Recognition of a DUF302 domain-containing protein by a nanobody

The target is a DUF302 domain-containing protein from Rhodobacterales, and the sequence used may be a single domain of it: MRILMALVTGVFLAGTAMAGDNGIIRKESAQGVDETMDALQSALEGAGLTIFARVDHGAGAEGVGEDIGASQLLIFGNPKLGTQAMLDDRSAGLFLPMKVAVFEDETGKTMIAYEDPAAMLGQLGGVAEDAAYIQTMTGALGTFTDGAAQ
The starting nanobody, with both chains numbered sequentially from the first residue shown: EVQLVESGGGLVQPGGSLRLSCAASGFTSSIDVMAWFRQAPGKEREGVSGIVTGLGITYYADSVKGRFTISSDNAKNTVYLQMNSLRPEDTAVYYCARPEEGFVNLLLPEEYDYWGKGTLVTVSS

Computed backbone of the complex, before any changes:
Amino acid sequence: MRILMALVTGVFLAGTAMAGDNGIIRKESAQGVDETMDALQSALEGAGLTIFARVDHGAGAEGVGEDIGASQLLIFGNPKLGTQAMLDDRSAGLFLPMKVAVFEDETGKTMIAYEDPAAMLGQLGGVAEDAAYIQTMTGALGTFTDGAAQ
Amino acid sequence: EVQLVESGGGLVQPGGSLRLSCAASGFTSSIDVMAWFRQAPGKEREGVSGIVTGLGITYYADSVKGRFTISSDNAKNTVYLQMNSLRPEDTAVYYCARPEEGFVNLLLPEEYDYWGKGTLVTVSS
Repeated sequence: MRILMALVTGVFLAGTAMAGDNGIIRKESAQGVDETMDALQSALEGAGLTIFARVDHGAGAEGVGEDIGASQLLIFGNPKLGTQAMLDDRSAGLFLPMKVAVFEDETGKTMIAYEDPAAMLGQLGGVAEDAAYIQTMTGALGTFTDGAAQ
Repeated sequence: EVQLVESGGGLVQPGGSLRLSCAASGFTSSIDVMAWFRQAPGKEREGVSGIVTGLGITYYADSVKGRFTISSDNAKNTVYLQMNSLRPEDTAVYYCARPEEGFVNLLLPEEYDYWGKGTLVTVSS
């Protein structure tokens, strides 16, 4: 856990990329984009989360005559966590539901990207840096994206 | 009724091995997240290892990586903790735990709703 300092930090690392440069965590997947998305969606549904949307950016790009490779976004929610954040600061609704992008990069690798919950929500004045929902989202997103990346 | 029952604790010499079991019954959810925690005398309960069954994902505290292995037998609704190369500082009561919902931070005890009564592991010469 070399991870950064501040304090009481939560956990990591293993492929735990820290949000270094702009609050985005990135991981490589050993599977293709569709396979990674299917695994992630199935796991989140099995954990009781609602899948609100699965967006195919690659198909959207093709529709305007461009090729960006395979690129998809999963939008999903847990009202138990999201409601707590919005009770602390209503602006949290701008950043929820949670979302994970899975895409093929320029070298042909499948990548997973998502916002670090501490970076995403911690900028809000009503949200404590060590809020329980930040710890839950951080750990759970890490776990589920690690599972999908296998 | 939901139950978690640990077994396999005991007294073992440093460098020895033990295998803990946690049998679960009464749960109806389709996703099983299970974890092992431990509490040494005078210390807070700390996460040891967790598993998300169905994803094949396992997590370990840094202090046990390479020595402990978590696994599951879904047909028996049982999770195991194989503990090798045991050290005196591994002495603790070991608990298995399960959350109500599966979207959790695996090694934080506050995330867990159901707990076994624990099994004592003593590592002493």
Every structure and every binding outcome described here is computed, and nothing has been measured.

The first candidate carries one replacement, Val52 to Ile, in the nanobody's CDR2 loop. In the starting design, Val52 makes only slight contact with the target's Thr143, on a helix. The replacement is predicted to hurt binding badly, so the starting design remains the best. The model finds no reliable placement for the variant. Isoleucine is only slightly larger than valine and just as greasy, so the contacts do not explain so large a loss.

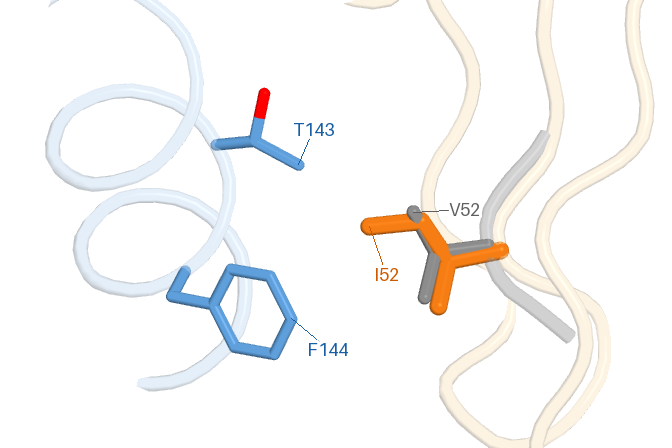
Close-up of Val52 to Ile laid onto the earlier design's pose, with the old side chain gray, the new one orange and the target's Thr143 and Phe144 blue. These views use one predicted model apiece and draw its polar contacts as dashes; the text counts only contacts that most of the models share.

The next candidate, again built on the starting design, combines Ile31 to Lys in CDR1 with Gly102 to Asn and Val104 to Ile in CDR3. Ile31 rests against the target's Gly46 and Ala47 at a helix end, Gly102 lightly meets Ala47 and Phe144, and Val104 grazes Thr136, Gly139 and Ala140. For the nanobody in complex with the target, this is predicted to be a strongly affinity-reducing set, and it is not carried forward. No dependable pose emerges. One likely factor is the charge of Lys31, set where a greasy side chain had met small, nonpolar residues, but the three replacements cannot be separated.

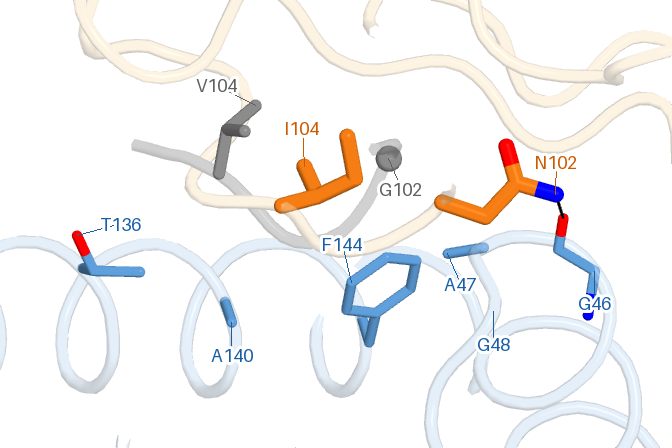
Close-up of Val104 to Ile and Gly102 to Asn, with the target's Gly46, Ala47, Gly48, Thr136, Ala140 and Phe144.

The following candidate joins Ile31 to His and Val33 to Leu in CDR1 with Leu55 to Lys in CDR2. Ile31 covers Gly46 and Ala47, Val33 has no steady contact, and Leu55 lies against the target's Ala43 and Phe144. Together the replacements are predicted to make binding stronger, and this becomes the best design so far. The whole pose shifts. His31 keeps Ala47, Leu33 lightly meets Gly46, and Lys55 only grazes Ser42. Elsewhere, the backbones of the nanobody's Asp32 and the target's Gly46 now hydrogen-bond, Val52 reaches Gly46 and Ile57 reaches Ala43, while Asn105 and Glu111 lose hydrogen bonds to the target's Gln135 and Thr136. The gain probably reflects the new pose as a whole, and no single replacement can claim it.

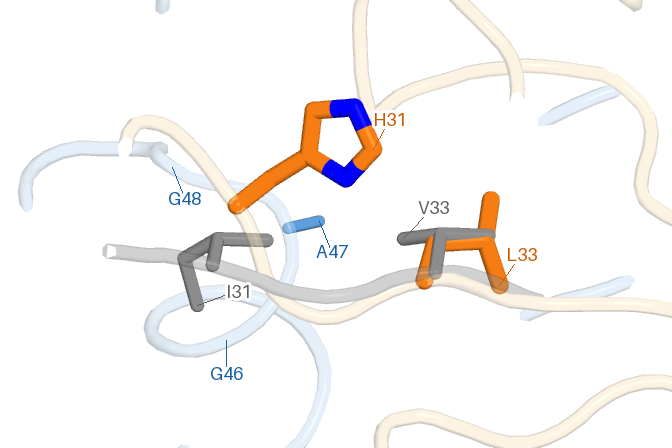
Close-up of Ile31 to His and Val33 to Leu, with the old nanobody laid onto the new pose and the target's Gly46, Ala47 and Gly48 shown.

Val52 to Ile now returns in the new pose, together with Glu101 to Asp and Leu108 to Gly in CDR3. Val52 here sits against the target's Ala43 and Gly46, Glu101 forms a salt bridge with Lys80, and Leu108 has no steady contact. With the best design so far as reference, predicted affinity increases, and all three replacements are carried forward. Ile52 holds the same two residues, Asp101 keeps the salt bridge, and Gly108 still touches nothing. With the listed contacts unchanged, the source of the gain stays open. The same Val52 to Ile was predicted to be harmful alone in the starting pose, so its effect appears to depend on its surroundings.

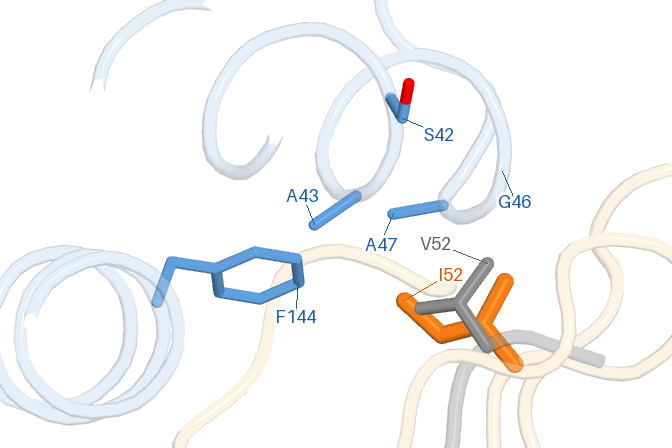
Close-up of Val52 to Ile, with the target's Ser42, Ala43, Gly46, Ala47 and Phe144.

Another candidate brings His31 to Tyr and Asp32 to Asn in CDR1 together with Asp101 to Tyr in CDR3. His31 rests on the target's Ala47, Asp32 pairs with Gly46 backbone to backbone, and Asp101 holds Lys80 through a salt bridge. It is these three replacements whose consequences are modelled here: binding worsens greatly, and the best design so far stands. The placement is unreliable. Tyr101 has no negative charge to offer Lys80, which may be part of the cause.

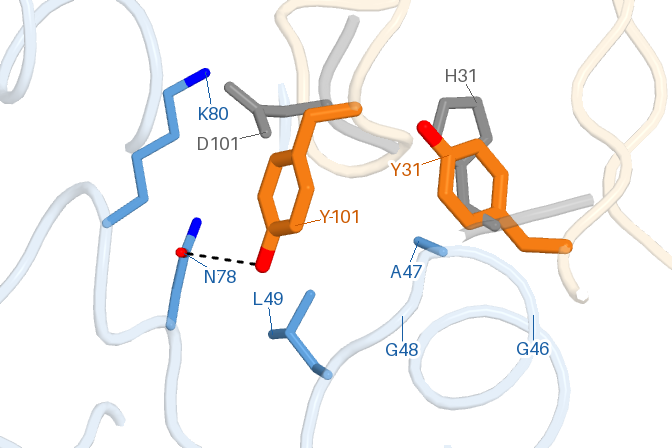
Close-up of Asp101 to Tyr and His31 to Tyr, with the target's Gly46, Ala47, Gly48, Leu49, Asn78 and Lys80.

A single replacement follows in CDR2, Ile57 to Asn. Ile57 lies against Ser42 and Ala43 on a target helix. The candidate is a predicted improvement on the best design so far and takes its place. The Asn57 side chain hydrogen-bonds to Ser42 and to the backbone of Ala39 while still resting on Ala43. Nearby, the nanobody's Lys55 gains a salt bridge with the target's Glu45. The likely reason is polarity: an amide can satisfy polar groups that isoleucine can only cover.

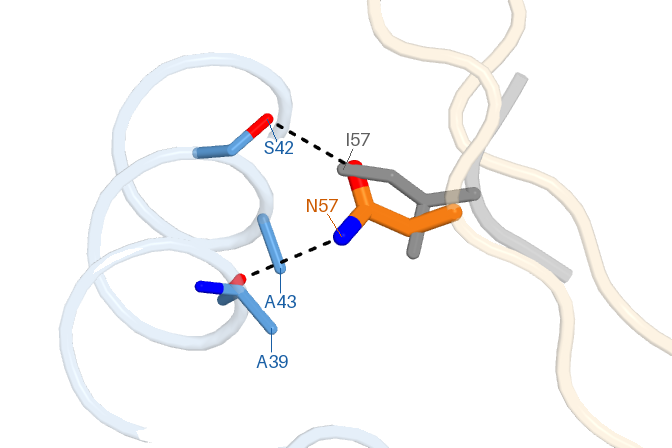
Close-up of Ile57 to Asn, with the target's Ala39, Ser42 and Ala43.

The next three replacements all fall in CDR3: Gly102 to Val, Phe103 to Leu and Leu106 to Trp. Gly102 lightly meets the target's Ala47 and Phe144. Phe103 fills a greasy pocket formed by Leu44, Leu49, Phe76, Leu81, Met98, Ala140, Leu141 and Phe144. Leu106 covers Thr143 and Phe144, and its backbone hydrogen-bonds to Thr143. The set seems, by prediction, to hurt binding severely, and it is set aside. The model yields no trustworthy pose. Leucine is smaller than phenylalanine and lacks its ring, so a less well-filled pocket may contribute.

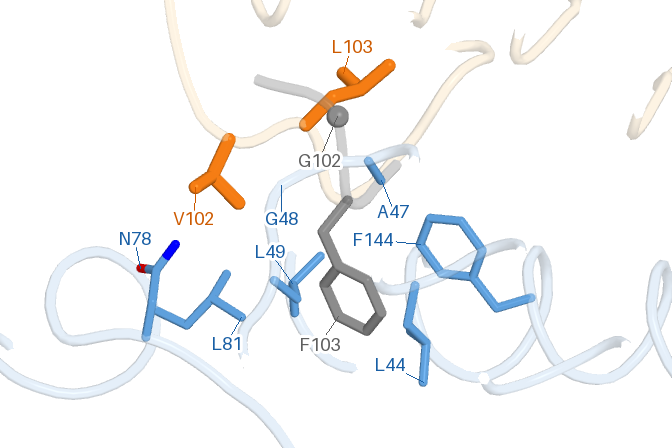
Close-up of Phe103 to Leu and Gly102 to Val, with the target's Leu44, Ala47, Gly48, Leu49, Asn78, Leu81 and Phe144.

Ile52 to Tyr, Asn57 to Ser and Gly102 to Tyr make up the next candidate. Ile52 rests on the target's Ala43 and Gly46, Asn57 hydrogen-bonds to Ser42 and the backbone of Ala39, and Gly102 sits lightly by Ala47 and Phe144. In complex with the target, this variant is predicted to be strongly affinity-reducing, so the best design so far is kept. Its pose cannot be trusted. Two bulky tyrosines where smaller residues had fitted may be too much, though Ser57 could also matter.

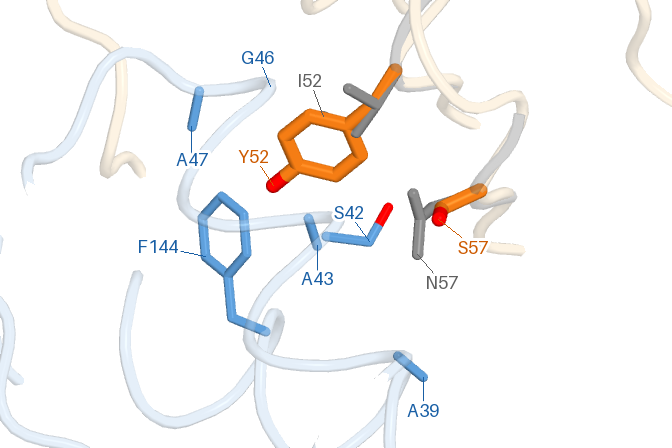
Close-up of Ile52 to Tyr and Asn57 to Ser laid onto the earlier design's pose, with the target's Ala39, Ser42, Ala43, Gly46, Ala47 and Phe144.

The next candidate has Asp32 to Glu, Gly102 to Phe and Leu106 to Glu. Asp32 supplies the backbone pairing with Gly46, Gly102 lightly meets Ala47 and Phe144, and Leu106 covers Thr143 and Phe144. Together these are predicted to make binding much weaker, and none is retained. No firm placement results. Glu106 puts a charge where a greasy side chain had met the target's Phe144, a plausible part of the loss.

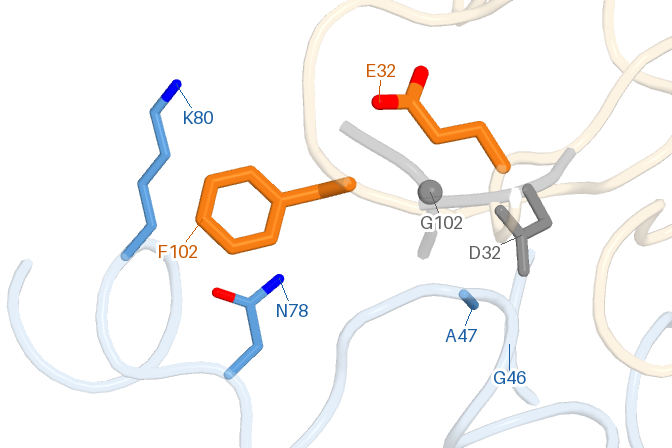
Close-up of Gly102 to Phe and Asp32 to Glu laid onto the earlier design's pose, with the target's Gly46, Ala47, Asn78 and Lys80.

Asn57 to Ser comes back with Tyr59 to Asp, also in CDR2, and Phe103 to Ile in CDR3. Asn57 bonds to Ser42 and the Ala39 backbone, Tyr59 rests on the target's Gly147, and Phe103 occupies its greasy pocket. Relative to the best design so far, predicted affinity falls sharply, and that design is retained. The model is unsure where the variant sits. Isoleucine, like leucine, has no aromatic ring for the pocket, which may account for some of the damage.

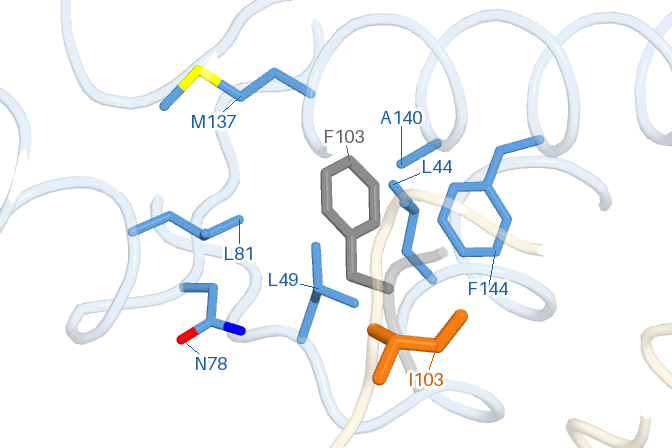
Close-up of Phe103 to Ile, with the target's Leu44, Leu49, Asn78, Leu81, Met137, Ala140 and Phe144.

Asp32 to Phe, Ile52 to Ala and Asn105 to Leu are combined next. Asp32 pairs with Gly46 through the backbone, Ile52 covers Ala43 and Gly46, and Asn105 rests on the target's Gly139. The modelled consequence of the three together is that binding worsens greatly, and they are dropped. No convincing pose is found. Alanine is much smaller than isoleucine, so lost contact with the helix may be one cause.

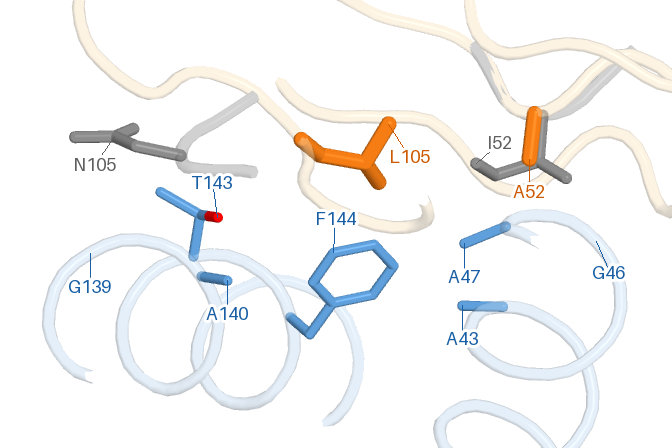
Close-up of Asn105 to Leu and Ile52 to Ala laid onto the earlier design's pose, with the target's Ala43, Gly46, Ala47, Gly139, Ala140, Thr143 and Phe144.

Leu107 to Ile, in CDR3, is tried alone. Leu107 has no steady contact with the target. The candidate is a predicted regression from the best design so far, and a large one, so Leu107 stays. Ile107 touches nothing either. The contacts offer no explanation; an effect on the loop's own shape is possible but not shown.

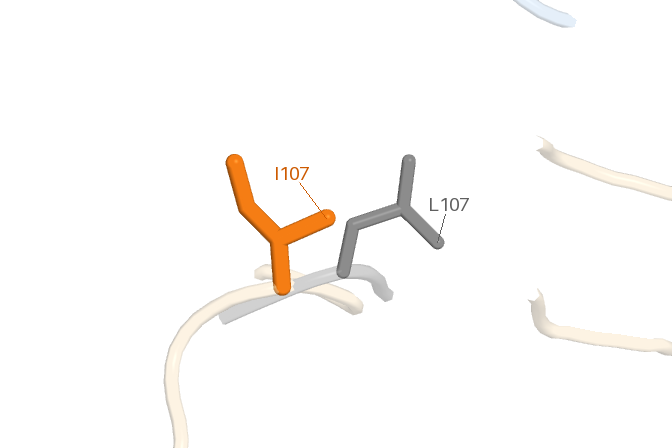
Close-up of Leu107 to Ile, where no target residue is close enough to be drawn.

Ile52 to Pro, Asn57 to Asp and Asp101 to Val come next. Ile52 covers Ala43 and Gly46, Asn57 bonds to Ser42 and the Ala39 backbone, and Asp101 forms the salt bridge with Lys80. This combination is predicted to be very harmful to binding, and the best design so far is unchanged. The pose is again uncertain. Val101 cannot form a salt bridge with Lys80, a likely contributor among three suspects.

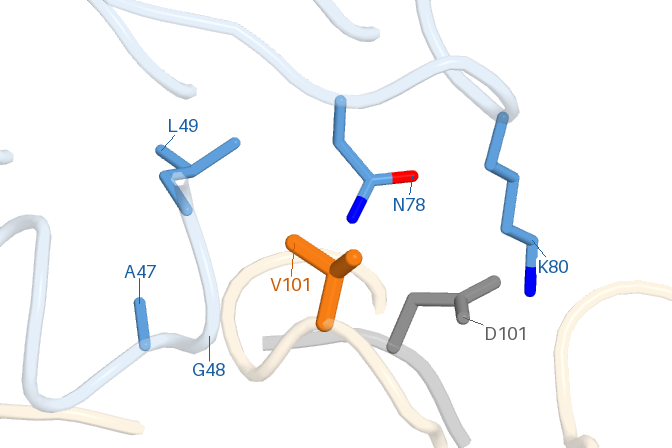
Close-up of Asp101 to Val, with the target's Ala47, Gly48, Leu49, Asn78 and Lys80.

The next candidate combines Asp32 to Ser, Lys55 to Thr and Asn57 to Val. Asp32 pairs with Gly46 through the backbone, Lys55 lies along Glu45 and Gly46 with a salt bridge to Glu45, and Asn57 makes its hydrogen bonds to Ser42 and Ala39. For the complex, this is predicted to be a strongly affinity-reducing change, and it is not adopted. Ser32 keeps the backbone pairing, Thr55 rests on Ser42, and Val57 keeps only Ala43. The backbone of Thr58 gains a hydrogen bond to the target's Gln150. Lost polar and charged contacts at positions 55 and 57 probably outweigh that gain.

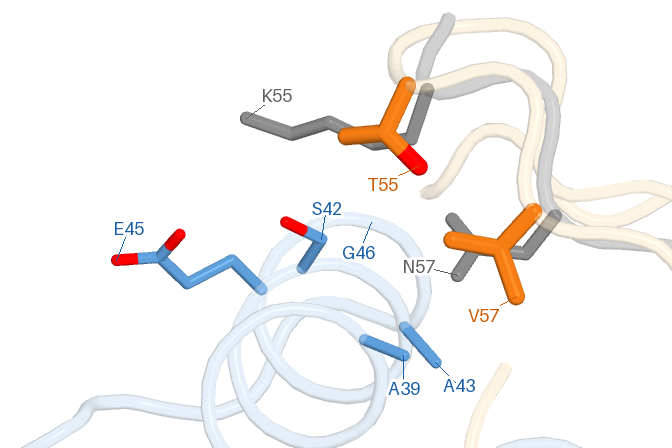
Close-up of Asn57 to Val and Lys55 to Thr, with the target's Ala39, Ser42, Ala43, Glu45 and Gly46.

Tyr59 to Val, Gly102 to Tyr and Leu106 to Tyr follow. Tyr59 rests on Gly147, Gly102 lies lightly by Ala47 and Phe144, and Leu106 covers Thr143 and Phe144. The three are predicted to make binding far weaker, and the earlier residues are kept. No reliable pose is obtained. The bulk of Tyr102 in place of glycine may be hard to accommodate, though the other two changes are equally open to blame.

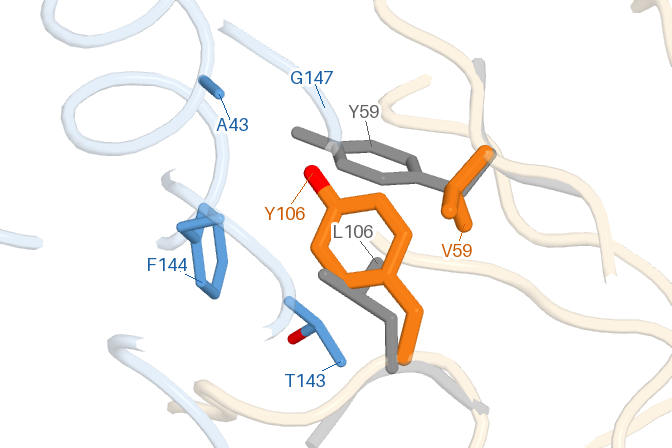
Close-up of Leu106 to Tyr and Tyr59 to Val laid onto the earlier design's pose, with the target's Ala43, Thr143, Phe144 and Gly147.

Asp32 to Tyr, Ile52 to Val and Gly102 to Asn form another candidate. Asp32 holds Gly46 backbone to backbone, Ile52 covers Ala43 and Gly46, and Gly102 makes light contact with Ala47 and Phe144. Measured against the best design so far, predicted affinity drops greatly, and the set is rejected. Tyr32 merely brushes Gly46, Val52 keeps Gly46 but not Ala43, and Asn102 now rests on Ala47, while His31 loses that residue. The lost backbone pairing is a reasonable, unproven explanation.

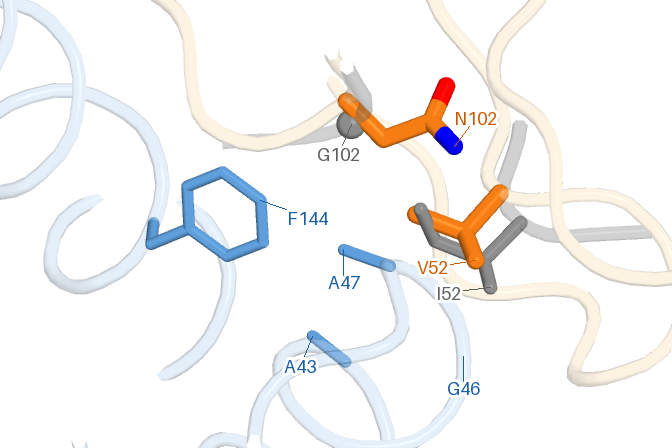
Close-up of Ile52 to Val and Gly102 to Asn, with the target's Ala43, Gly46, Ala47 and Phe144.

Finally, Phe103 to Leu is tested by itself. Phe103 fills the pocket lined by Leu44, Leu49, Phe76, Leu81, Met98, Ala140, Leu141 and Phe144. The modelled result of this one replacement is that binding worsens greatly, and Phe103 remains. Leu103 keeps Leu49, Leu81, Met98 and Ala140 and adds Asn78, but loses Leu44, Phe76, Leu141 and Phe144. The nanobody's Tyr59 picks up Phe144, evidently without making up the difference. The smaller side chain, lacking a ring, likely fills the pocket less well.

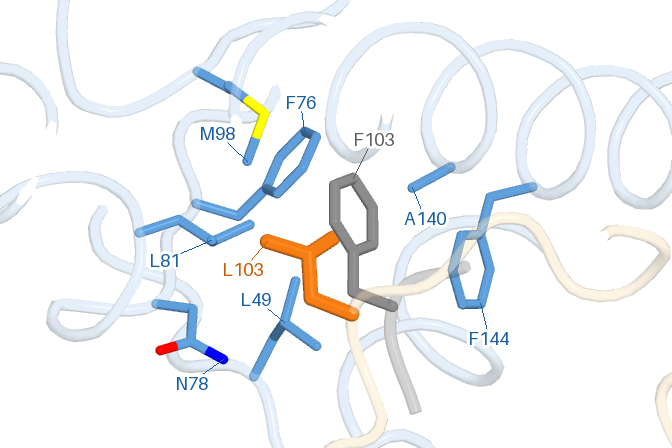
Close-up of Phe103 to Leu, with the target's Leu49, Phe76, Asn78, Leu81, Met98, Ala140 and Phe144.

The best design overall is therefore the one reached with Ile57 to Asn. It differs from the start by Ile31 to His, Val33 to Leu, Val52 to Ile, Leu55 to Lys, Ile57 to Asn, Glu101 to Asp and Leu108 to Gly, and it is predicted to bind far better than the start: EVQLVESGGGLVQPGGSLRLSCAASGFTSSHDLMAWFRQAPGKEREGVSGIITGKGNTYYADSVKGRFTISSDNAKNTVYLQMNSLRPEDTAVYYCARPEDGFVNLLGPEEYDYWGKGTLVTVSS

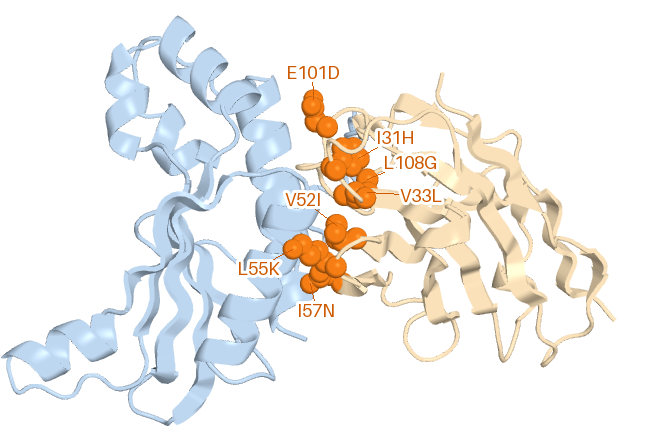
The whole final complex, with the target pale blue, the nanobody pale orange and the side chains that differ from the start as orange spheres.

What the predictions favor for this target is a greasy anchor surrounded by well-matched polar contacts. The anchor is position 103, where the pocket wants a large aromatic side chain. Phenylalanine serves, leucine alone costs a great deal, and isoleucine appeared only in a group that failed.

Position 57 favors asparagine, which reaches Ser42 and the Ala39 backbone; it improved on isoleucine by itself. Serine, aspartate and valine there all belonged to much weaker candidates, but always alongside other changes. Position 101 favors an acid facing Lys80. Glutamate and aspartate both form the salt bridge, while the groups containing tyrosine or valine fared badly. Lysine at 55 can likewise pair with Glu45.

Position 52 favors a mid-sized greasy residue against Ala43 and Gly46, with isoleucine in the best design. Its value seems to depend on the pose, and the groups carrying tyrosine, alanine, proline or valine in its place did poorly. Leucine at 106 suits Thr143 and Phe144, and Asp32 is worth keeping for its backbone pairing with Gly46, although serine preserved that pairing in a candidate that still failed. For both positions the evidence comes only from combined changes.

The predictions advise against adding a side chain at Gly102, since every candidate that did so was much weaker, though never with that change alone. They also advise leaving Leu107 in place: it touches nothing on the target, yet even isoleucine there is predicted to be costly. A residue without contacts is not necessarily free to change.